Designing a nanobody against albonoursin synthase

The target is bacterial albonoursin synthase: MKFIELAEKRCSIRSFKPDPVPDVLLNEVLTAGSLAPTAKNLQPFQFIVVRAESGLDALSAAYPAPFLREAPVVIVVCVEAEKGWVRKRHDNKNYAEVDAAIAADHMTLAAADLGLGTCWIGAFDPGAVSEAMGLPDGVEPITMLPLGYPNMAGLAKIRKPLEDLVRYEHW

The starting nanobody, numbered sequentially like the target: QVQLQESGGGLVQAGGSLRLSCAASGSITSIDLTGWYRQAPGKQRELVAVIEGGETSYADSVKGRFTISRDNAKNTVYLQMDSLRPEDTAVYYCNAWIEGGKFGWYWGQGTQVTVSS

Computed backbone of the complex, before any changes:
């Protein structure tokens, strides 16, 4: 599959089959995330793989979207901000969240390539997810990715025209 | 307070039609992603139709027979159910992401649909 076709295929899935995700496919998804580029190769992220009923129930209580509990696996992508690269010479921007977002999106693309589906969830209460996962100080959840076989087709993608997103030479 | 309320359920013979409504009330700005779920006795709740931003998707078991639609002016989502079958018998729930005074996912109380053979 050409990469552009994969990028078009990957979409947010809002209904999951209960079928378990085979360990080999889960490992490929996680490996894709681990291969993401990061500032100074610092890799300031952690992936929490949740597949036990108690963990899935805890996440569902913290973010009660119905499709989250349907997925047989949820990957909680976390950032360790203190381990991120900081642009100290200029503006002190911390790139850890950028790095974690790239890793998470690599996982969504790999899942789609494997015939799995994901949904990028960002609208959760970070405190509730941190408590549910027992996150230590300094570790923050960036996104939750329910992972499973799609039970329904994803919604059509709507994107701005490319010319509205591209500038040449200057702003 | 924000509430979702379903209506339109009832008893119908196989091949008949019903239209369910899911109305949001309270201090709300908008309804976004909305799904109709159903739960038959002894079964897990399942999504049958979803709507977001005018786009729709359906479970294979209802495709071609059910139609989800939305009236933004009334903050109401509909499920038109045609060619009903006994296996469509269930309690039907709506679930929606609602923005307003409180953000979050809301469930309705459910409405019974019974399809007799």
């Amino acid at each position: 599959m050409k990469f552009i076709e994969l990028a078009e295929k990957r979409c947010s899935i809002r209904s999951f089959k209960p079928d378990p995700v085979p360990d080999v496919l889960l490992n490929e998804v996680l490996t894709a995330g681990s291969l993401a580029p990061t500032a100074k190769n610092l890799q300031p992220f952690q992936f929490i793989v949740v597949r036990a009923e108690s963990g899935l129930d805890a996440l569902s209580a913290a973010y009660p979207a119905p499709f989250l509990r349907e997925a047989p696996v949820v990957i909680v992508v976390c950032v360790e901000a203190e381990k991120g690269w900081v642009r100290k010479r200029h503006d002190n921007k911390n790139y850890a969240e950028v790095d974690a977002a790239i890793a998470a999106d690599h996982m969504t693309l790999a899942a789609a390539d494997l015939g799995l589906g994901t949904c990028w969830i960002g609208a959760f209460d970070p405190g509730a997810v941190s408590e549910a996962m027992g996150l230590p100080d300094g570790v923050e959840p960036i996104t939750m990715l329910p992972l499973g076989y799609p039970n329904m087709a994803g919604l059509a993608k709507i994107r701005k025209p490319l010319e509205d997103l591209v500038r040449y030479e200057h702003w | 307070q924000v509430q979702l309320q379903e209506s339109g359920g009832g008893l119908v013979q196989a091949g008949g039609s019903l239209r369910l409504s899911c109305a949001a009330s309270g201090s709300i700005t908008s309804i976004d992603l909305t799904g109709w779920y159903r739960q038959a006795p002894g079964k897990q709740r399942e999504l049958v139709a979803v709507i977001e931003g005018g786009e729709t998707s359906y479970a294979d078991s209802v495709k071609g027979r059910f139609t989800i639609s939305r009236d933004n002016a009334k903050n109401t989502v509909y499920l038109q159910m045609d060619s009903l079958r006994p296996e469509d018998t269930a309690v039907y729930y709506c679930n929606a992401w609602i923005e307003g005074g409180k953000f979050g996912w809301y469930w309705g109380q459910g409405t019974q649909v019974t399809v007799s053979s």

All structures and binding effects here are computed predictions, not measurements.

1. Problem: The binder's Val50, in CDR2, only grazes the target's Met152 and Leu155. Is V50N predicted to improve binding? Solution: No, it is predicted to make binding worse. The mutant cannot be placed reliably on the target. A polar amide may be a poor match for these hydrophobic neighbours.

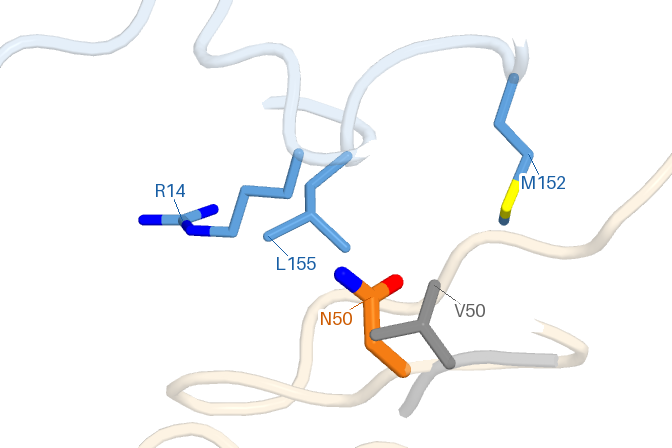
V50N near the target's Arg14, Met152 and Leu155, with the old side chain gray, the new one orange and target residues blue. These views use one predicted model apiece and draw its polar contacts as dashes; a bond that most other predictions lack is treated as absent in the text.

2. Problem: The binder's Glu55, in CDR2, rests against the target's Leu155, and its Asn95, in CDR3, against Pro66. How would you describe the predicted impact of E55Y with N95Q? Solution: Negative, most likely. No dependable binding geometry emerges. Both side chains grow, so crowding is possible, but neither substitution can be singled out.

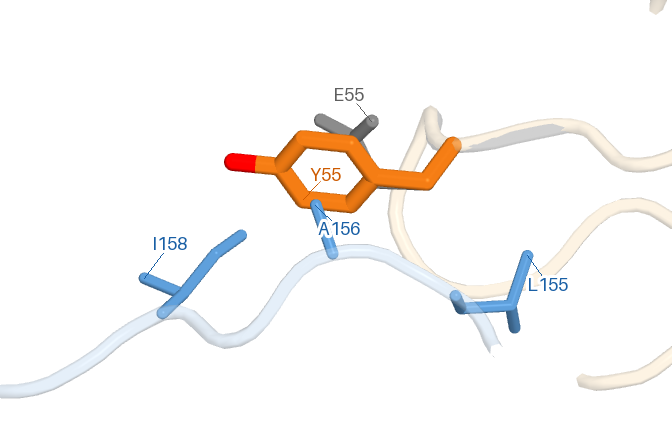
E55Y overlaid on the parent's pose, near the target's Leu155, Ala156 and Ile158.

3. Problem: In CDR2, Ser57 hydrogen-bonds to the backbone of the target's Ala153 and touches Leu155, while Ala59 brushes the target's Met152. Claim: the S57N, A59S mutant and the parent sequence are predicted to bind about equally. True or false? Solution: False; the mutant is predicted to bind far worse, and its placement is uncertain. Asparagine may be too large to sit against this target loop, though A59S could also contribute.

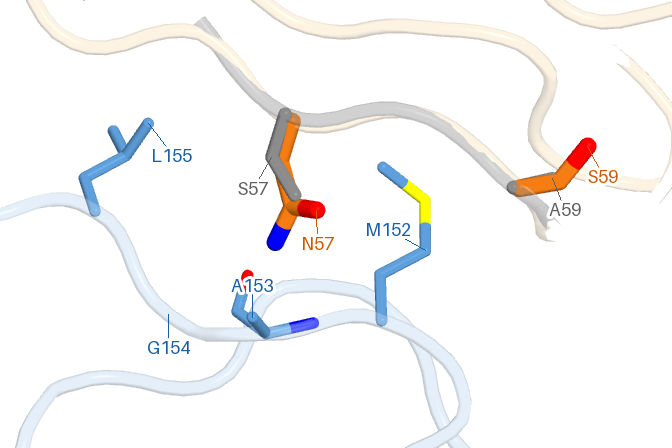
S57N and A59S overlaid on the parent's pose, near the target's Met152 to Leu155.

4. Problem: S57Y replaces that same serine. W105M replaces a CDR3 tryptophan that hydrogen-bonds to the target's Tyr63 and lies against Tyr63, Pro64, Ala65 and Phe67. Is this double mutant a stronger binder? Solution: No, it is predicted to be much weaker, with no trustworthy model of the complex. Adding bulk at one site or removing a broad ring at the other could each be responsible.

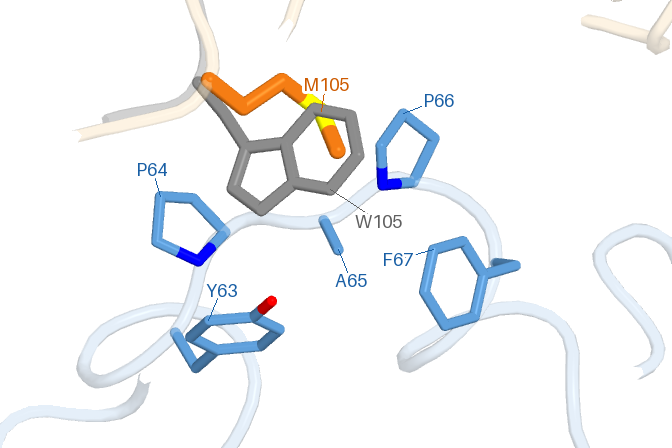
W105M overlaid on the parent's pose, near the target's Tyr63 to Phe67.

5. Problem: The binder's Glu55 touches the target's Leu155. Does E55Q alone improve predicted binding? Solution: Yes, by a large margin. Gln55 keeps that contact and also reaches the target's Ala156 and Ile158. Glutamine has nearly the shape of glutamate without the charge, so it probably pays less to shed water beside these nonpolar residues. This mutant becomes the parent sequence.

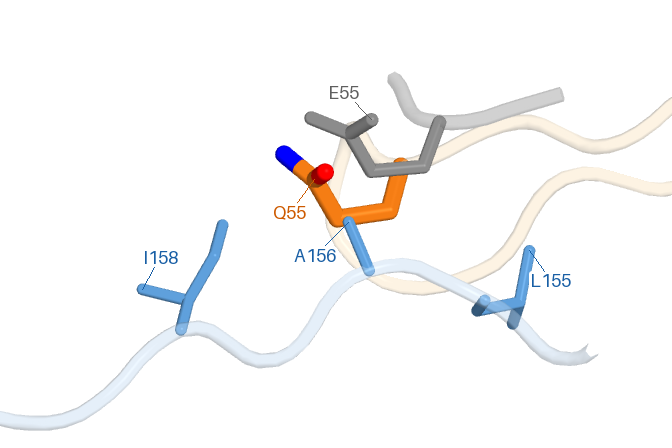
E55Q beside the target's Leu155, Ala156 and Ile158.

6. Problem: The binder's Leu33, in CDR1, touches the target's Arg14 and Phe67, and its Gln55 lies along Leu155, Ala156 and Ile158. How would you describe the predicted impact of L33Y with Q55I? Solution: Strongly negative, most likely. The model finds no convincing fit. Tyrosine may crowd Arg14, or branched isoleucine may follow the loop less well than flexible glutamine; the pairing leaves this open.

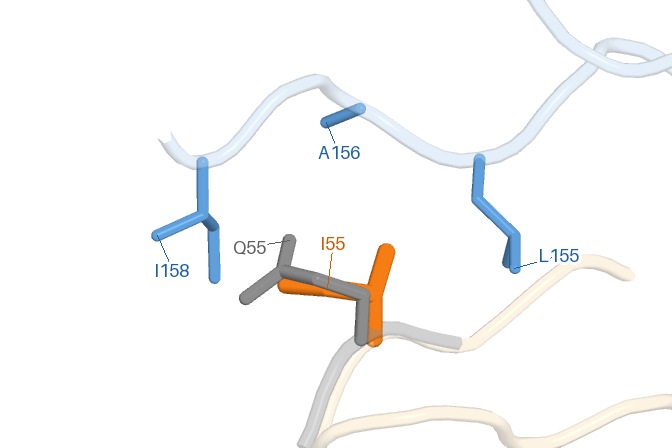
Q55I beside the target's Leu155, Ala156 and Ile158.

7. Problem: The binder's Trp97, in CDR3, sits against the target's Tyr63 and Ala123. Claim: the W97S mutant and the parent sequence are predicted to bind about equally. True or false? Solution: False; the mutant is predicted to bind better, although Ser97 makes no lasting target contact. The binder's Leu47 now meets Arg14, Gln55 hydrogen-bonds to the Ile158 backbone, and Thr56 forms a backbone-to-backbone hydrogen bond with Ala156. Its Glu52 loses Leu155, and its Trp105 loses Phe67. Removing the bulky ring may let the nanobody settle more favorably. W97S is carried forward.

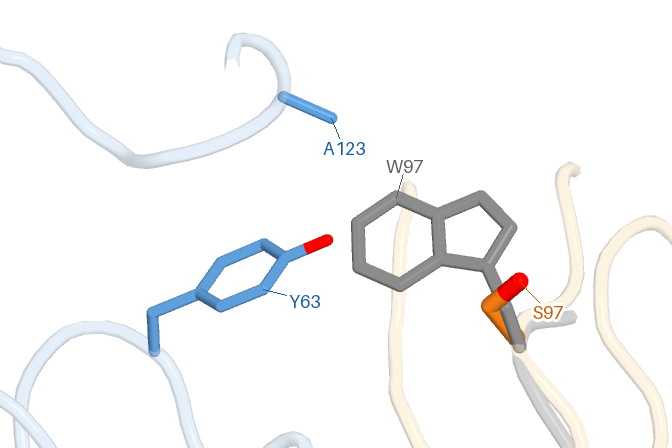
W97S near the target's Tyr63 and Ala123.

8. Problem: The binder's Ser57 still hydrogen-bonds to the target's Ala153 backbone and touches Leu155. Is the S57Y mutant, with no accompanying substitution, a stronger binder? Solution: No, it is predicted to be far weaker, and it cannot be positioned with confidence. Tyrosine here is damaging by itself, probably because the loop leaves no room for a ring.

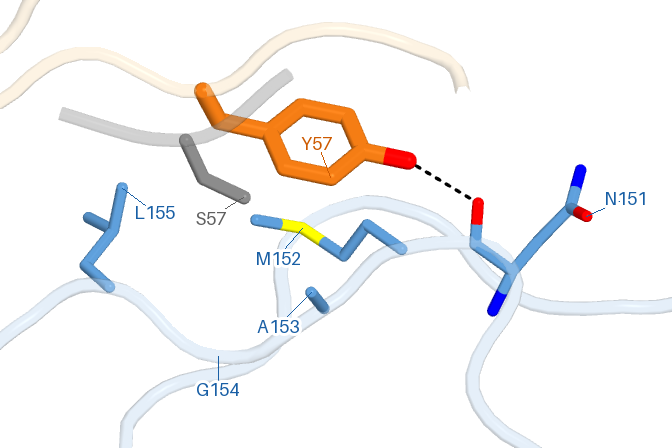
S57Y beside the target's Asn151 to Leu155.

9. Problem: The binder's Tyr58, in CDR2, only skims the target's Met152. Does Y58S improve predicted binding? Solution: No, it's roughly neutral. Ser58 is just as marginal, suggesting that the ring contributes little. The binder's Phe103 picks up the target's Tyr63 without evident benefit, and the parent sequence stays.

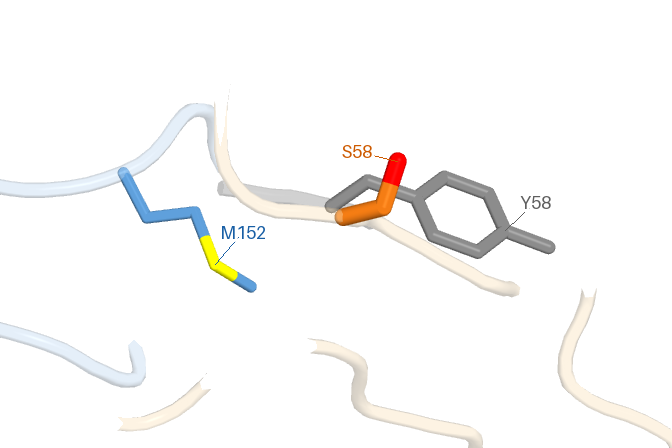
Y58S near the target's Met152.

10. Problem: The binder's Leu33 contacts the target's Arg14 and Phe67, while its Ser57 bonds to the Ala153 backbone and touches Leu155. How would you describe the predicted impact of L33E with S57A? Solution: Positive, most likely. Glu33 gives up Phe67 but forms a salt bridge with Arg14, as the binder's Glu52 loses its own. Ala57 drops the hydrogen bond and nestles against Gly154 and Leu155. Elsewhere in the binder, Gln55 gains a hydrogen bond to Arg159, Phe103 meets Tyr63, Trp105 regains Phe67, and Val50 leaves Met152. A better-placed charge, a snug methyl group or both may explain the gain. Both substitutions join the parent sequence.

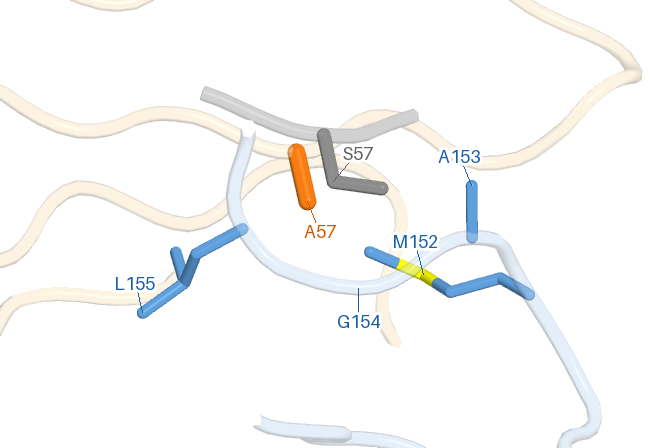
S57A beside the target's Met152 to Leu155.

11. Problem: The binder's Ile28, in CDR1, has no persistent contact with the target. Claim: the I28V mutant and the parent sequence are predicted to bind about equally. True or false? Solution: True, about equally. Val28 also stays clear of the target, so trimming a methyl group presumably changes little. It is not kept.

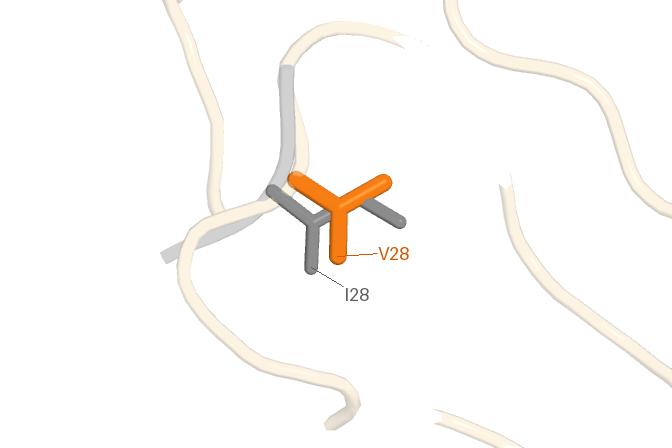
I28V, with no target residue close enough to draw.

12. Problem: The binder's Gly101, in CDR3, does not steadily touch the target. Is the G101D mutant a stronger binder? Solution: No, it is predicted to bind about as well. Asp101 finds no partner, which probably leaves its charge in water. The parent sequence is unchanged.

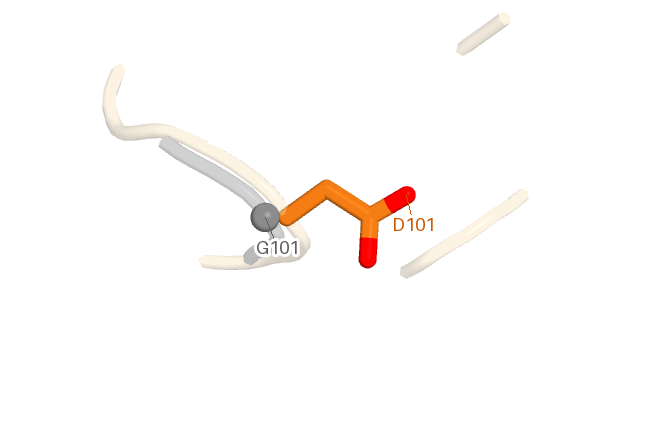
G101D, with no target residue within drawing range.

13. Problem: The binder's Ile28 and Gly101 both lie off the interface. Does combining I28V and G101D improve predicted binding? Solution: No, it's roughly neutral. Neither new residue engages the target, and there is no sign of cooperation between them. The pair is not adopted.

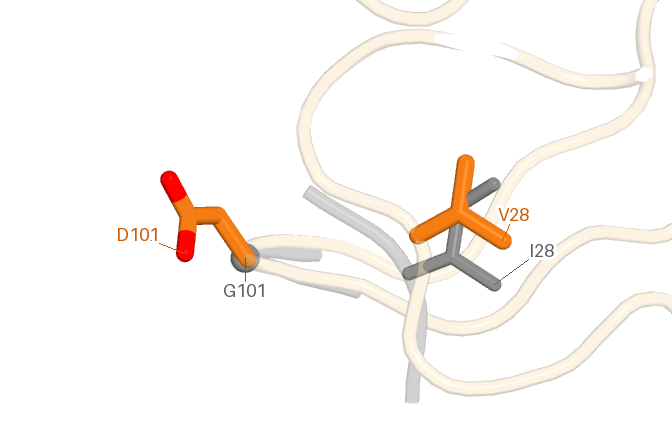
I28V and G101D, with no target residue near enough to show.

14. Problem: The binder's Trp105 now spans the target's Tyr63 through Phe67. How would you describe the predicted impact of W105L? Solution: Strongly negative, most likely. Leu105 reaches only Pro64 and Pro66. The binder's Asn95 also loses Pro66, and a restored salt bridge from its Glu52 to Arg14 does not compensate. This patch seems to need a broad aromatic face, which neither leucine nor the earlier methionine supplies.

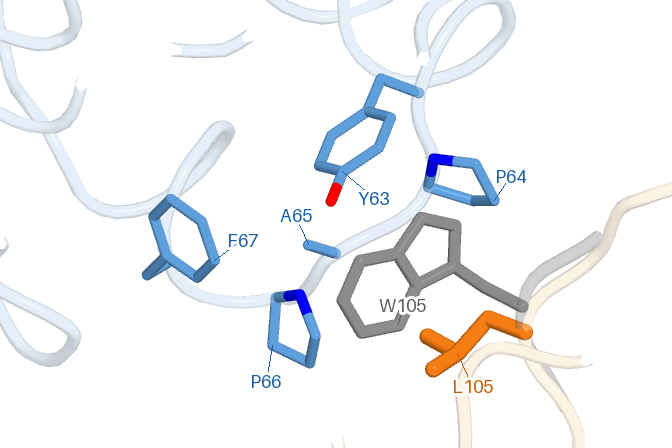
W105L beside the target's Tyr63 to Phe67.

15. Problem: The binder's Asn95 rests on the target's Pro66. Claim: the N95K mutant and the parent sequence are predicted to bind about equally. True or false? Solution: False; the mutant is predicted to bind far worse. Lys95 keeps Pro66 and adds a hydrogen bond to the target's Pro64 backbone, while the binder's Trp105 loses Phe67. The contacts alone do not explain so large a drop. A long, charged side chain may be costly to bury here.

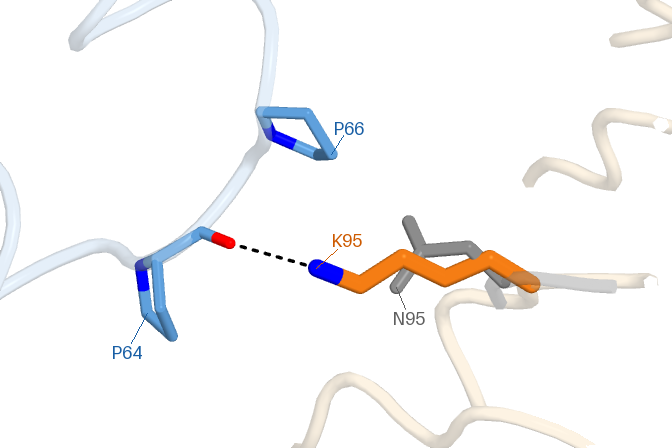
N95K beside the target's Pro64 and Pro66.

16. Problem: In CDR1, neither Ile28 nor Thr29 keeps contact with the target. Is the I28V, T29S mutant a stronger binder? Solution: No, it is predicted to bind about as well. Both smaller residues remain off the interface, likely explaining the indifference, and the parent sequence stands.

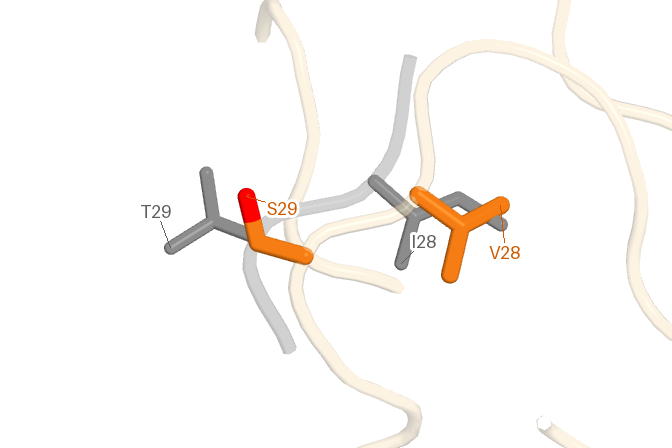
I28V and T29S, with no target residue close enough to appear.

The best design carries L33E, E55Q, S57A and W97S. It has a confidently modelled interface and is predicted to bind far better than the start: QVQLQESGGGLVQAGGSLRLSCAASGSITSIDETGWYRQAPGKQRELVAVIEGGQTAYADSVKGRFTISRDNAKNTVYLQMDSLRPEDTAVYYCNASIEGGKFGWYWGQGTQVTVSS

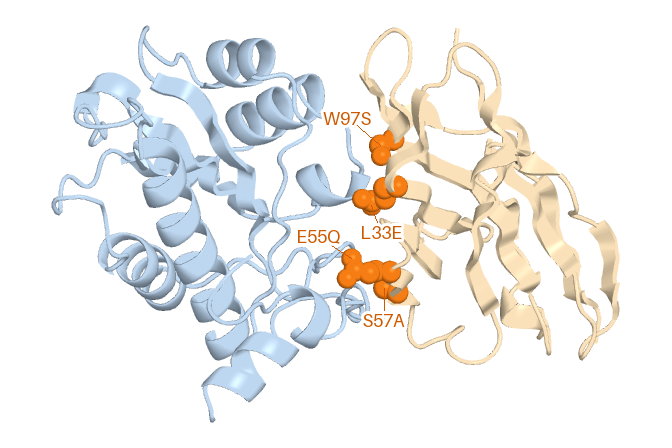
The final complex, with the target pale blue, the binder pale orange and side chains that differ from the start as orange spheres.

The predictions favor a binder that covers three parts of this target. On the target's Tyr63 to Phe67 stretch, they favor a broad aromatic Trp105, supported by the binder's Tyr37, Asn95 and Trp107 around Pro66 and by Phe103 against Tyr63 and Ala123. Nearby position 97 does better with serine than with tryptophan.

Along the target's Gly154 to Arg159 loop, they favor a neutral, flexible hydrogen-bonder, Gln55, with Thr56 pairing through its backbone and a small residue at 57. At the target's Arg14, the favored design offers an acidic Glu33 alongside hydrophobic Leu47 and Val50, though Glu33 and Ala57 are only tested together.

The predictions argue against bulk at binder position 57, asparagine at 50, glutamate at 55, lysine at 95 and loss of the ring at 105. The substitutions tried at 28, 29, 58 and 101 make little predicted difference.